# Fitting a nanobody to a DUF1890 domain-containing protein

The site on this DUF1890 domain-containing protein poses a problem of mixed chemistry. Hydrophobic side chains lie among acidic and other polar groups, spread over helices, strands and loops. A binder has to cover the greasy parts while offering partners to any polar groups it takes out of water.

Target sequence: MPIPNGLTDALIVLGCPESSVQTAITLYLANKLKKEKIRVVVAGTRSAVNLIKVSDFERNYVDETVDLDRCIEDLAEKRIDFDLCFVFVHKDAGISYLATMHSISDAQLFAIVSGGDAEAFESMIDFECEKIVAKTSHNPIPLKKRIDQVITWDV

Starting nanobody (VHH) sequence: EVQLVESGGGVVQPGGSLRLSCAASGFNFRLSRMSWVRQAPGKGPEWVSWIHLLSPNGFYADSVKGRFTISRDNSKNTLYLQMNSLRPEDTALYYCARDRKRRKRNVIEYSSQGTLVTVSS

Predicted structure:
Amino acid sequence: MPIPNGLTDALIVLGCPESSVQTAITLYLANKLKKEKIRVVVAGTRSAVNLIKVSDFERNYVDETVDLDRCIEDLAEKRIDFDLCFVFVHKDAGISYLATMHSISDAQLFAIVSGGDAEAFESMIDFECEKIVAKTSHNPIPLKKRIDQVITWDV
Amino acid sequence: EVQLVESGGGVVQPGGSLRLSCAASGFNFRLSRMSWVRQAPGKGPEWVSWIHLLSPNGFYADSVKGRFTISRDNSKNTLYLQMNSLRPEDTALYYCARDRKRRKRNVIEYSSQGTLVTVSS
Repeated sequence: MPIPNGLTDALIVLGCPESSVQTAITLYLANKLKKEKIRVVVAGTRSAVNLIKVSDFERNYVDETVDLDRCIEDLAEKRIDFDLCFVFVHKDAGISYLATMHSISDAQLFAIVSGGDAEAFESMIDFECEKIVAKTSHNPIPLKKRIDQVITWDV
Repeated sequence: EVQLVESGGGVVQPGGSLRLSCAASGFNFRLSRMSWVRQAPGKGPEWVSWIHLLSPNGFYADSVKGRFTISRDNSKNTLYLQMNSLRPEDTALYYCARDRKRRKRNVIEYSSQGTLVTVSS
């Protein structure tokens, strides 16, 4: 889908669907972005994306879902890009996806870091990246609060 | 339609401070990446500082880190640059710009005419 000149869009890159906070935080973030008139695309594995689709059946929050590997290919080949990119990090694979996005996208990059190892993963990020960090495994509230601290929503 | 108007430039002694302002209109300021660029006499343009959309965090060229602070007030559509501990090498025409990071480099989508800063004894 072509993006009209001047429109703002955001990519949310999902991590492993085993993260209990990921779907809730994705929908919270998508809602806030939509209120800012920002188009929201969610990329992930089929399992992670299906959780979003079931949770947002009428597409109230998320404008499009895409396969992560296809999205990465399209970015690397410069067929698409985004203004904002949020990457969930709660396992090693998340660091790899974050670094990949830093390499292939021009987006303003945000790392959403959670879980018991959140501080260790945060320390691995040594490139330009906004960091949203909470040591939480199942309660989305600390991560929601950090989002609201790092991002300035419309006043 | 798009307008960027700077103010706050002037002559100041080394070690002094100035605060630059850039009033914006004709576009969605809150959803725009904004920057300060300077051009010293006989030199090419230098990106001094930038601030992304949706974030209060500023970014800085090494030459000004710790001395300059970029900020924005989205309710007033205004971009600011607080310049402290000014040095003679900071002498330049300063202008604000709406820009976009594209293929790992900044591309100015619109810029202003600028305000002159002179740091001299």

All structures and binding outcomes here are computed, and none is measured at the bench. Numbering is sequential along each chain and follows no antibody scheme. Each mutant is made from the running best and compared with it, beginning with the starting design.

## Binder positions 54 to 56 and the surrounding loops

L54I, in the binder's CDR2 loop, is predicted to bind worse. Isoleucine keeps leucine's size but branches closer to the backbone. Neither the start nor this mutant is placed reliably on the target, so contacts cannot explain the difference.

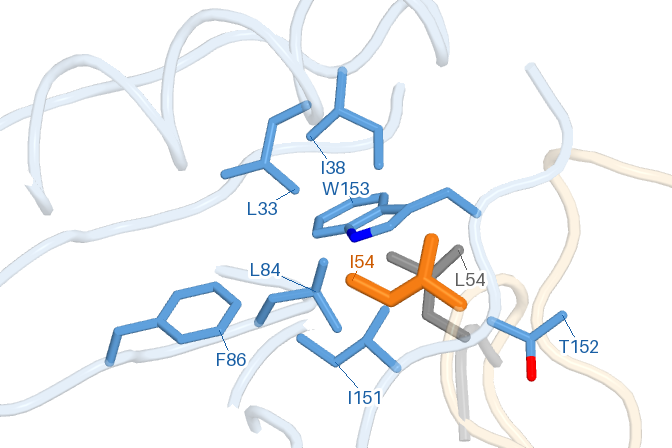
L54I, with the old side chain in gray, the new one in orange and target residues, including L84, I151 and W153, in blue. In every panel, a dashed line is a polar contact in that particular model; the text counts only contacts that most of the models share.

S55W is disfavored by the calculation. A small hydroxyl side chain in CDR2 becomes a bulky indole, and the binding geometry stays uncertain.

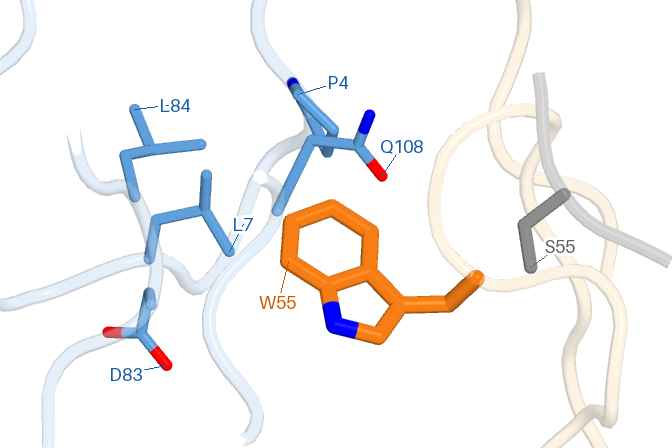
S55W near target D83, L84 and Q108, with the old binder laid onto the new pose.

With L54Q, predicted binding is weaker. The edit trades hydrocarbon for a polar amide, but there is no dependable pose to show what that amide faces.

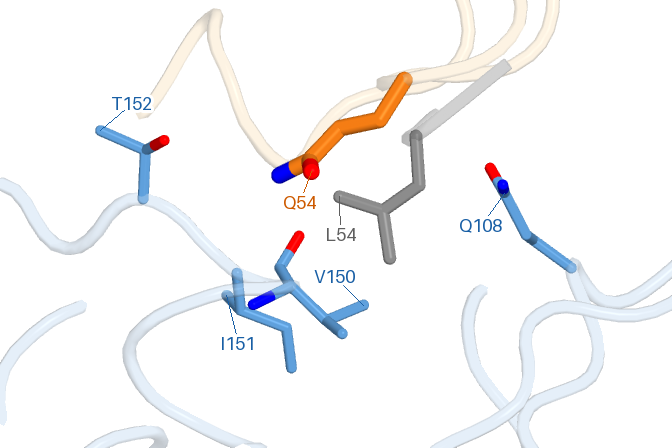
L54Q near target Q108, I151 and T152, with the old binder overlaid on the new pose.

L54W is also predicted to bind worse, again with unresolved contacts. Tryptophan offers more nonpolar surface than leucine, so surface alone does not appear to be what this position needs.

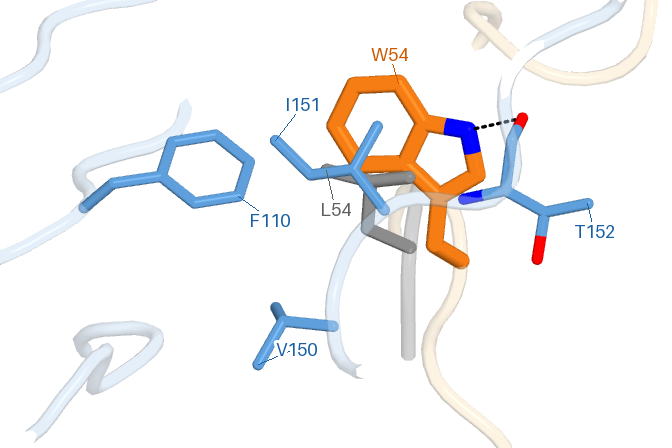
L54W near target F110, V150 and I151, with the old binder superposed on the new pose.

R100M, in CDR3, leaves predicted binding about the same and is not kept. Removing this positive charge does not settle the binder into a clear orientation.

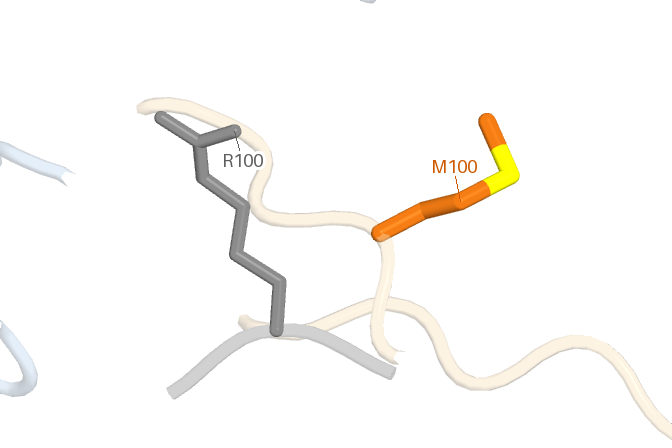
R100M, with the old binder laid onto the new pose and no target residue close enough to draw.

P56F makes no clear difference to the calculation. Phenylalanine lifts proline's backbone restraint in CDR2 and adds an aromatic ring, yet the placement remains doubtful. Proline stays.

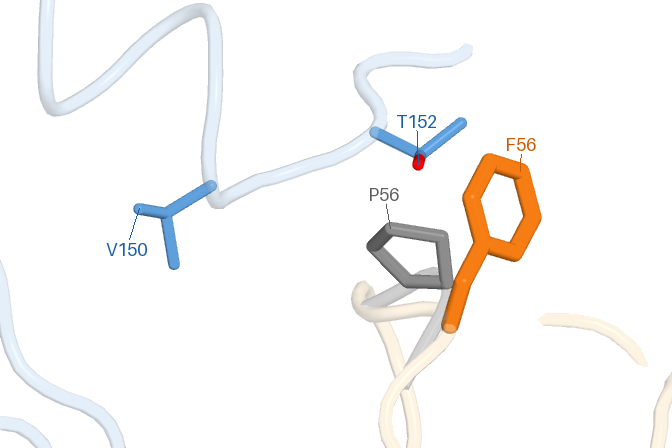
P56F beside target V150 and T152.

The calculation disfavors L54V, which also lacks a trustworthy pose. Smaller, larger, polar and isomeric replacements all trail leucine, suggesting that its particular shape matters at binder position 54.

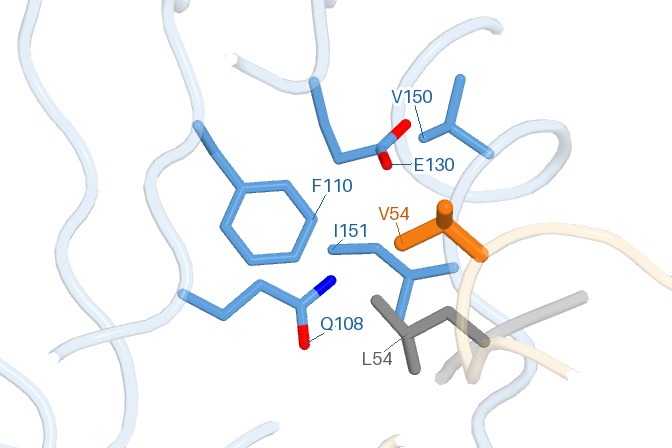
L54V near target F110, V150 and I151, with the old binder overlaid on the new pose.

S55R gives weaker predicted binding. No contacts can be assigned, but arginine and tryptophan are both much larger than serine, so limited room is a plausible shared cause.

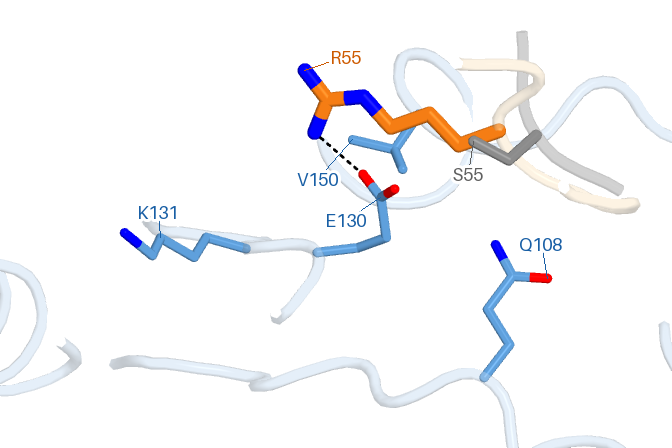
S55R beside target Q108, E130, K131 and V150.

L31Y, in CDR1, is predicted to bind worse. A compact aliphatic side chain becomes a longer phenol, and the modelled complex is too uncertain to show why that costs. The start remains the running best.

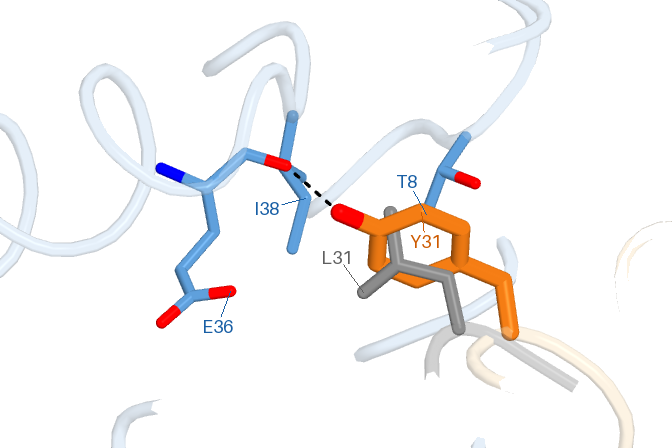
L31Y beside target T8, E36 and I38.

P56I is favored by the calculation and becomes the running best. The binder now has a credible pose, in which I56 grazes target T152. So light a contact hardly explains the gain. Since phenylalanine here brings no benefit, losing proline seems insufficient, and isoleucine's compact, branched shape probably contributes.

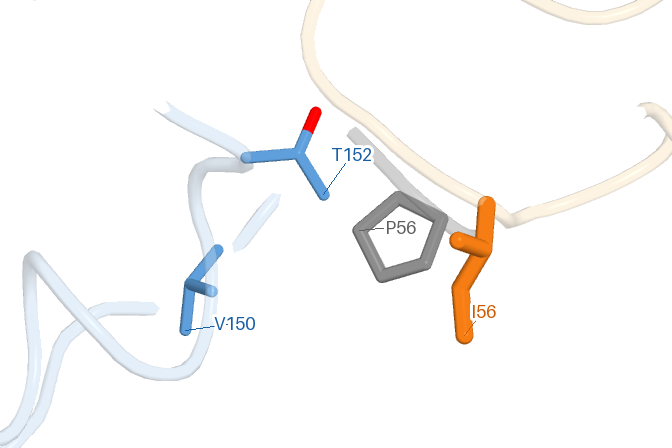
P56I beside target V150 and T152.

## Around target Q108 and the rim of the interface

R105F leaves predicted binding essentially unchanged and is not carried forward. This CDR3 arginine only brushes target D106, and phenylalanine finds no lasting partner. Elsewhere, binder W50 gains a hydrogen bond to target E128, with no net benefit.

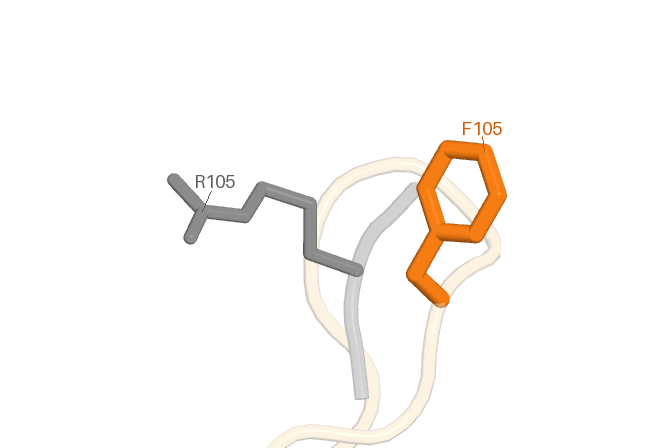
R105F, with the old binder superposed on the new pose and no target residue within drawing range.

With H52L, predicted binding is stronger, and the edit joins P56I in the running best. Histidine and leucine both rest against target Q108, so the contact changes lie with their neighbours. Binder W50 now lies against target E128 and hydrogen-bonds to it, while the backbone of binder L54 gains a hydrogen bond to target T152.

Leucine may let the whole CDR2 region seat better. The W50 hydrogen bond is unlikely to be the sole cause, because it also appears in the neutral R105F mutant.

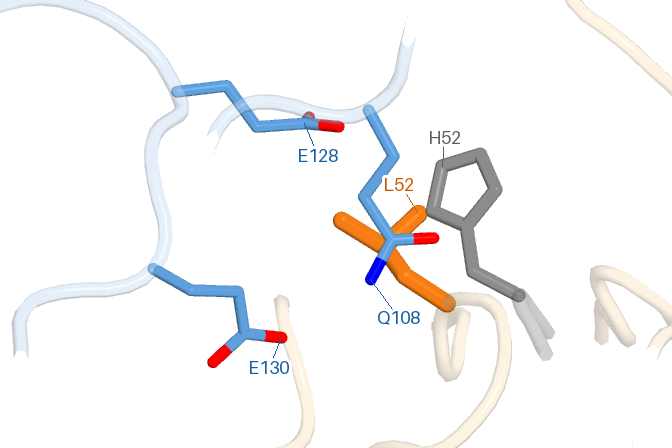
H52L beside target Q108, E128 and E130.

G26M is neither favored nor disfavored, so glycine stays. This residue at the start of CDR1 has only a glancing contact with target I3, and methionine's added side chain makes no persistent contact at all.

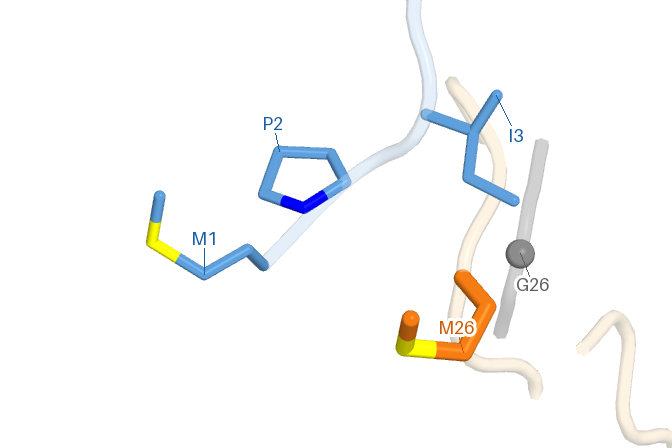
G26M near target M1, P2 and I3.

L52N is predicted to bind worse. Asparagine still sits against target Q108 and adds hydrogen bonds to target E128 and E130. However, target T152 loses its hydrogen bonds with binder N74 and the L54 backbone, and binder K104 loses its bond to the backbone of target S105.

A polar group must shed water to form interface bonds, so the new ones may earn little while drawing the loop away from T152. Leucine is retained, ahead of both polar residues seen at this position.

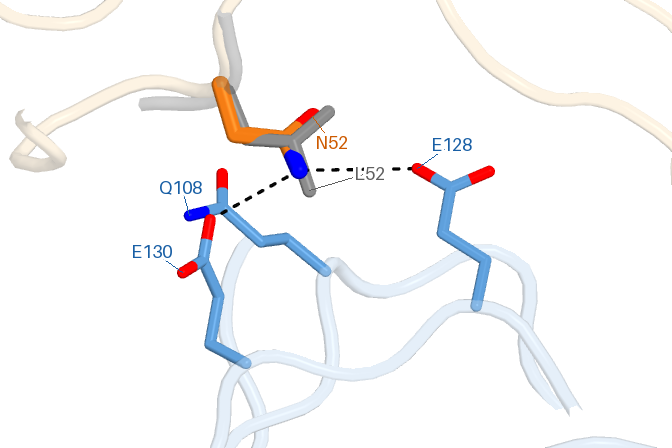
L52N beside target Q108, E128 and E130.

R102K has no appreciable effect on predicted binding and is not kept. Both side chains are positive, and both merely skim target D106. Binder K104 loses its hydrogen bond to the target S105 backbone here too, which suggests that this bond contributes little.

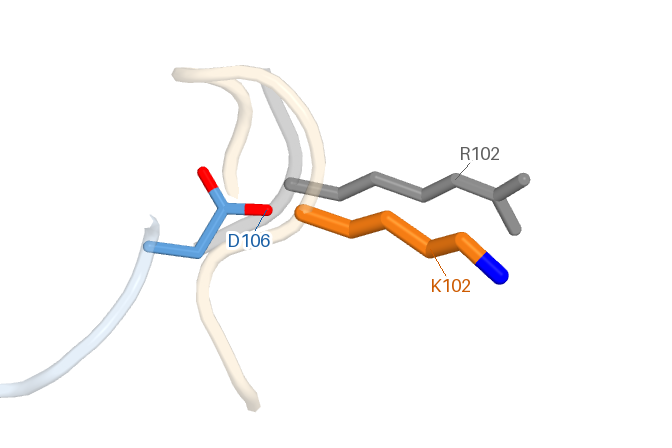
R102K beside target D106.

## CDR2 along the target's strands

N57Y makes predicted binding far weaker. Binder N57 hydrogen-bonds to target E130, whereas the tyrosine mutant no longer has a well-defined position on the target. Tyrosine can also donate a hydrogen bond, but its hydroxyl sits at the end of a long, rigid side chain that probably cannot fit where the short amide does.

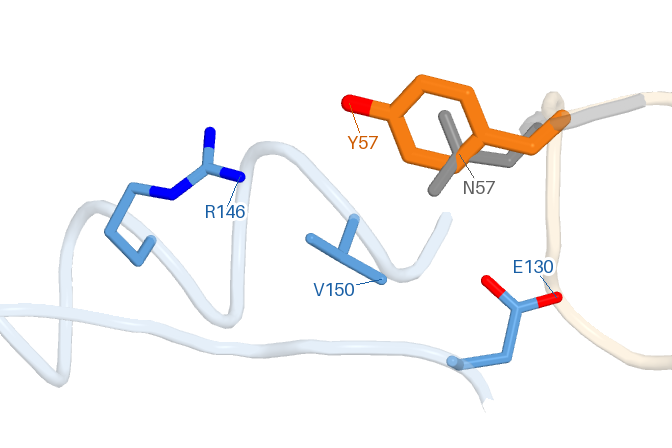
N57Y near target E130, R146 and V150.

F59A is strongly disfavored by the calculation. The binder's phenyl ring lies across target E128 and E130, and cutting it back to a methyl leaves no reliable pose. Glutamates have nonpolar methylene groups as well as charged tips, and covering that surface may help anchor the binder. Both N57 and F59 stay.

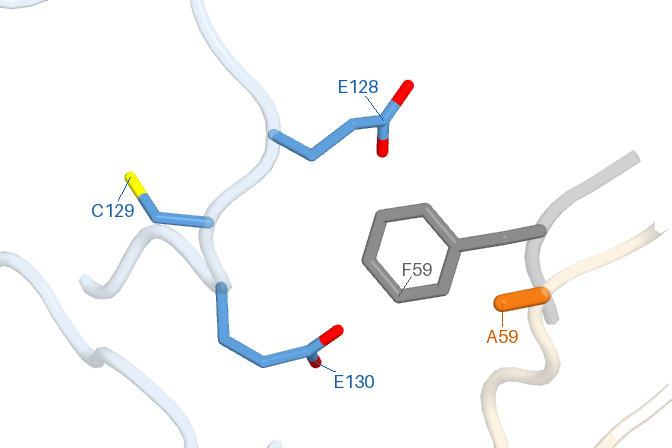
F59A near target E128, C129 and E130.

L53G is predicted to bind far better and is carried forward. Leucine's contact with target L84 disappears, while the backbone hydrogen bond from this position to target Q108 survives. Binder K104 also loses its hydrogen bonds to the backbones of target H102 and S105.

These losses do not explain the improvement. Glycine may relieve crowding or allow a backbone turn that is strained with leucine, though both remain inferences.

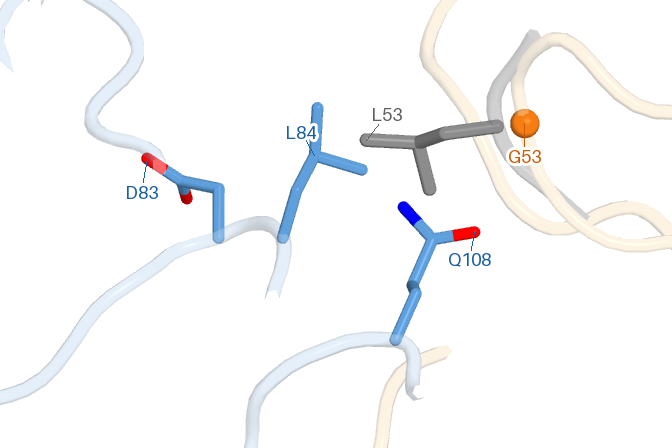
L53G beside target D83, L84 and Q108.

## The interface as a whole

The best design overall carries H52L, L53G and P56I. It is predicted to bind far better than the start, and its interface is modelled with confidence.

Final sequence: EVQLVESGGGVVQPGGSLRLSCAASGFNFRLSRMSWVRQAPGKGPEWVSWILGLSINGFYADSVKGRFTISRDNSKNTLYLQMNSLRPEDTALYYCARDRKRRKRNVIEYSSQGTLVTVSS

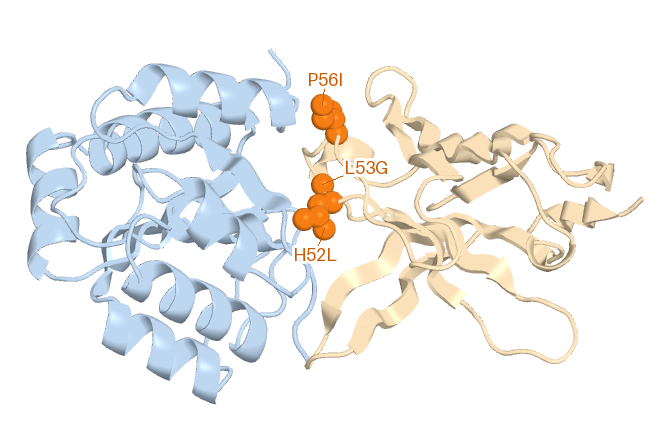
The whole final complex, with the target in pale blue, the binder in pale orange and the side chains that differ from the start as orange spheres.

The predictions favor a CDR2 that combines nonpolar side chains with backbone hydrogen bonds. Binder L52 lies against target Q108, F110 and E130, and G53 bonds to Q108 through its backbone. Binder L54 covers target I151 and pairs backbone to backbone with T152. Binder I56 pairs likewise with target V150 and rests on V150 and T152. The preferred pattern is leucine at 52 and 54, glycine between them and a branched aliphatic residue at 56.

At the target's glutamates, the calculation favors short hydrogen-bond donors and aromatic cover. Binder S55 and N57 bond to target E130, while binder F59 lies over E128 and C129. Target E128 also takes a hydrogen bond from binder W50 and forms a salt bridge with binder R33, although no mutant tests those two positions.

In CDR1, leucine is preferred to tyrosine at 31, where it meets target T8 and I38. Other modelled contacts come from unedited positions: binder R30 forms a salt bridge with target E36, N74 bonds to target T152, and K101 reaches the backbones of target H102 and S105. The edits tried at binder positions 26, 100, 102 and 105 make little difference.

The predictions argue against bulky residues at 55 and 57, leucine at 53, replacing L54 and removing the ring at 59. They also disfavor the polar residues tried at 52, even when one adds local hydrogen bonds. What they appear to reward is a loop whose side chains let its backbone settle against target V150 to T152.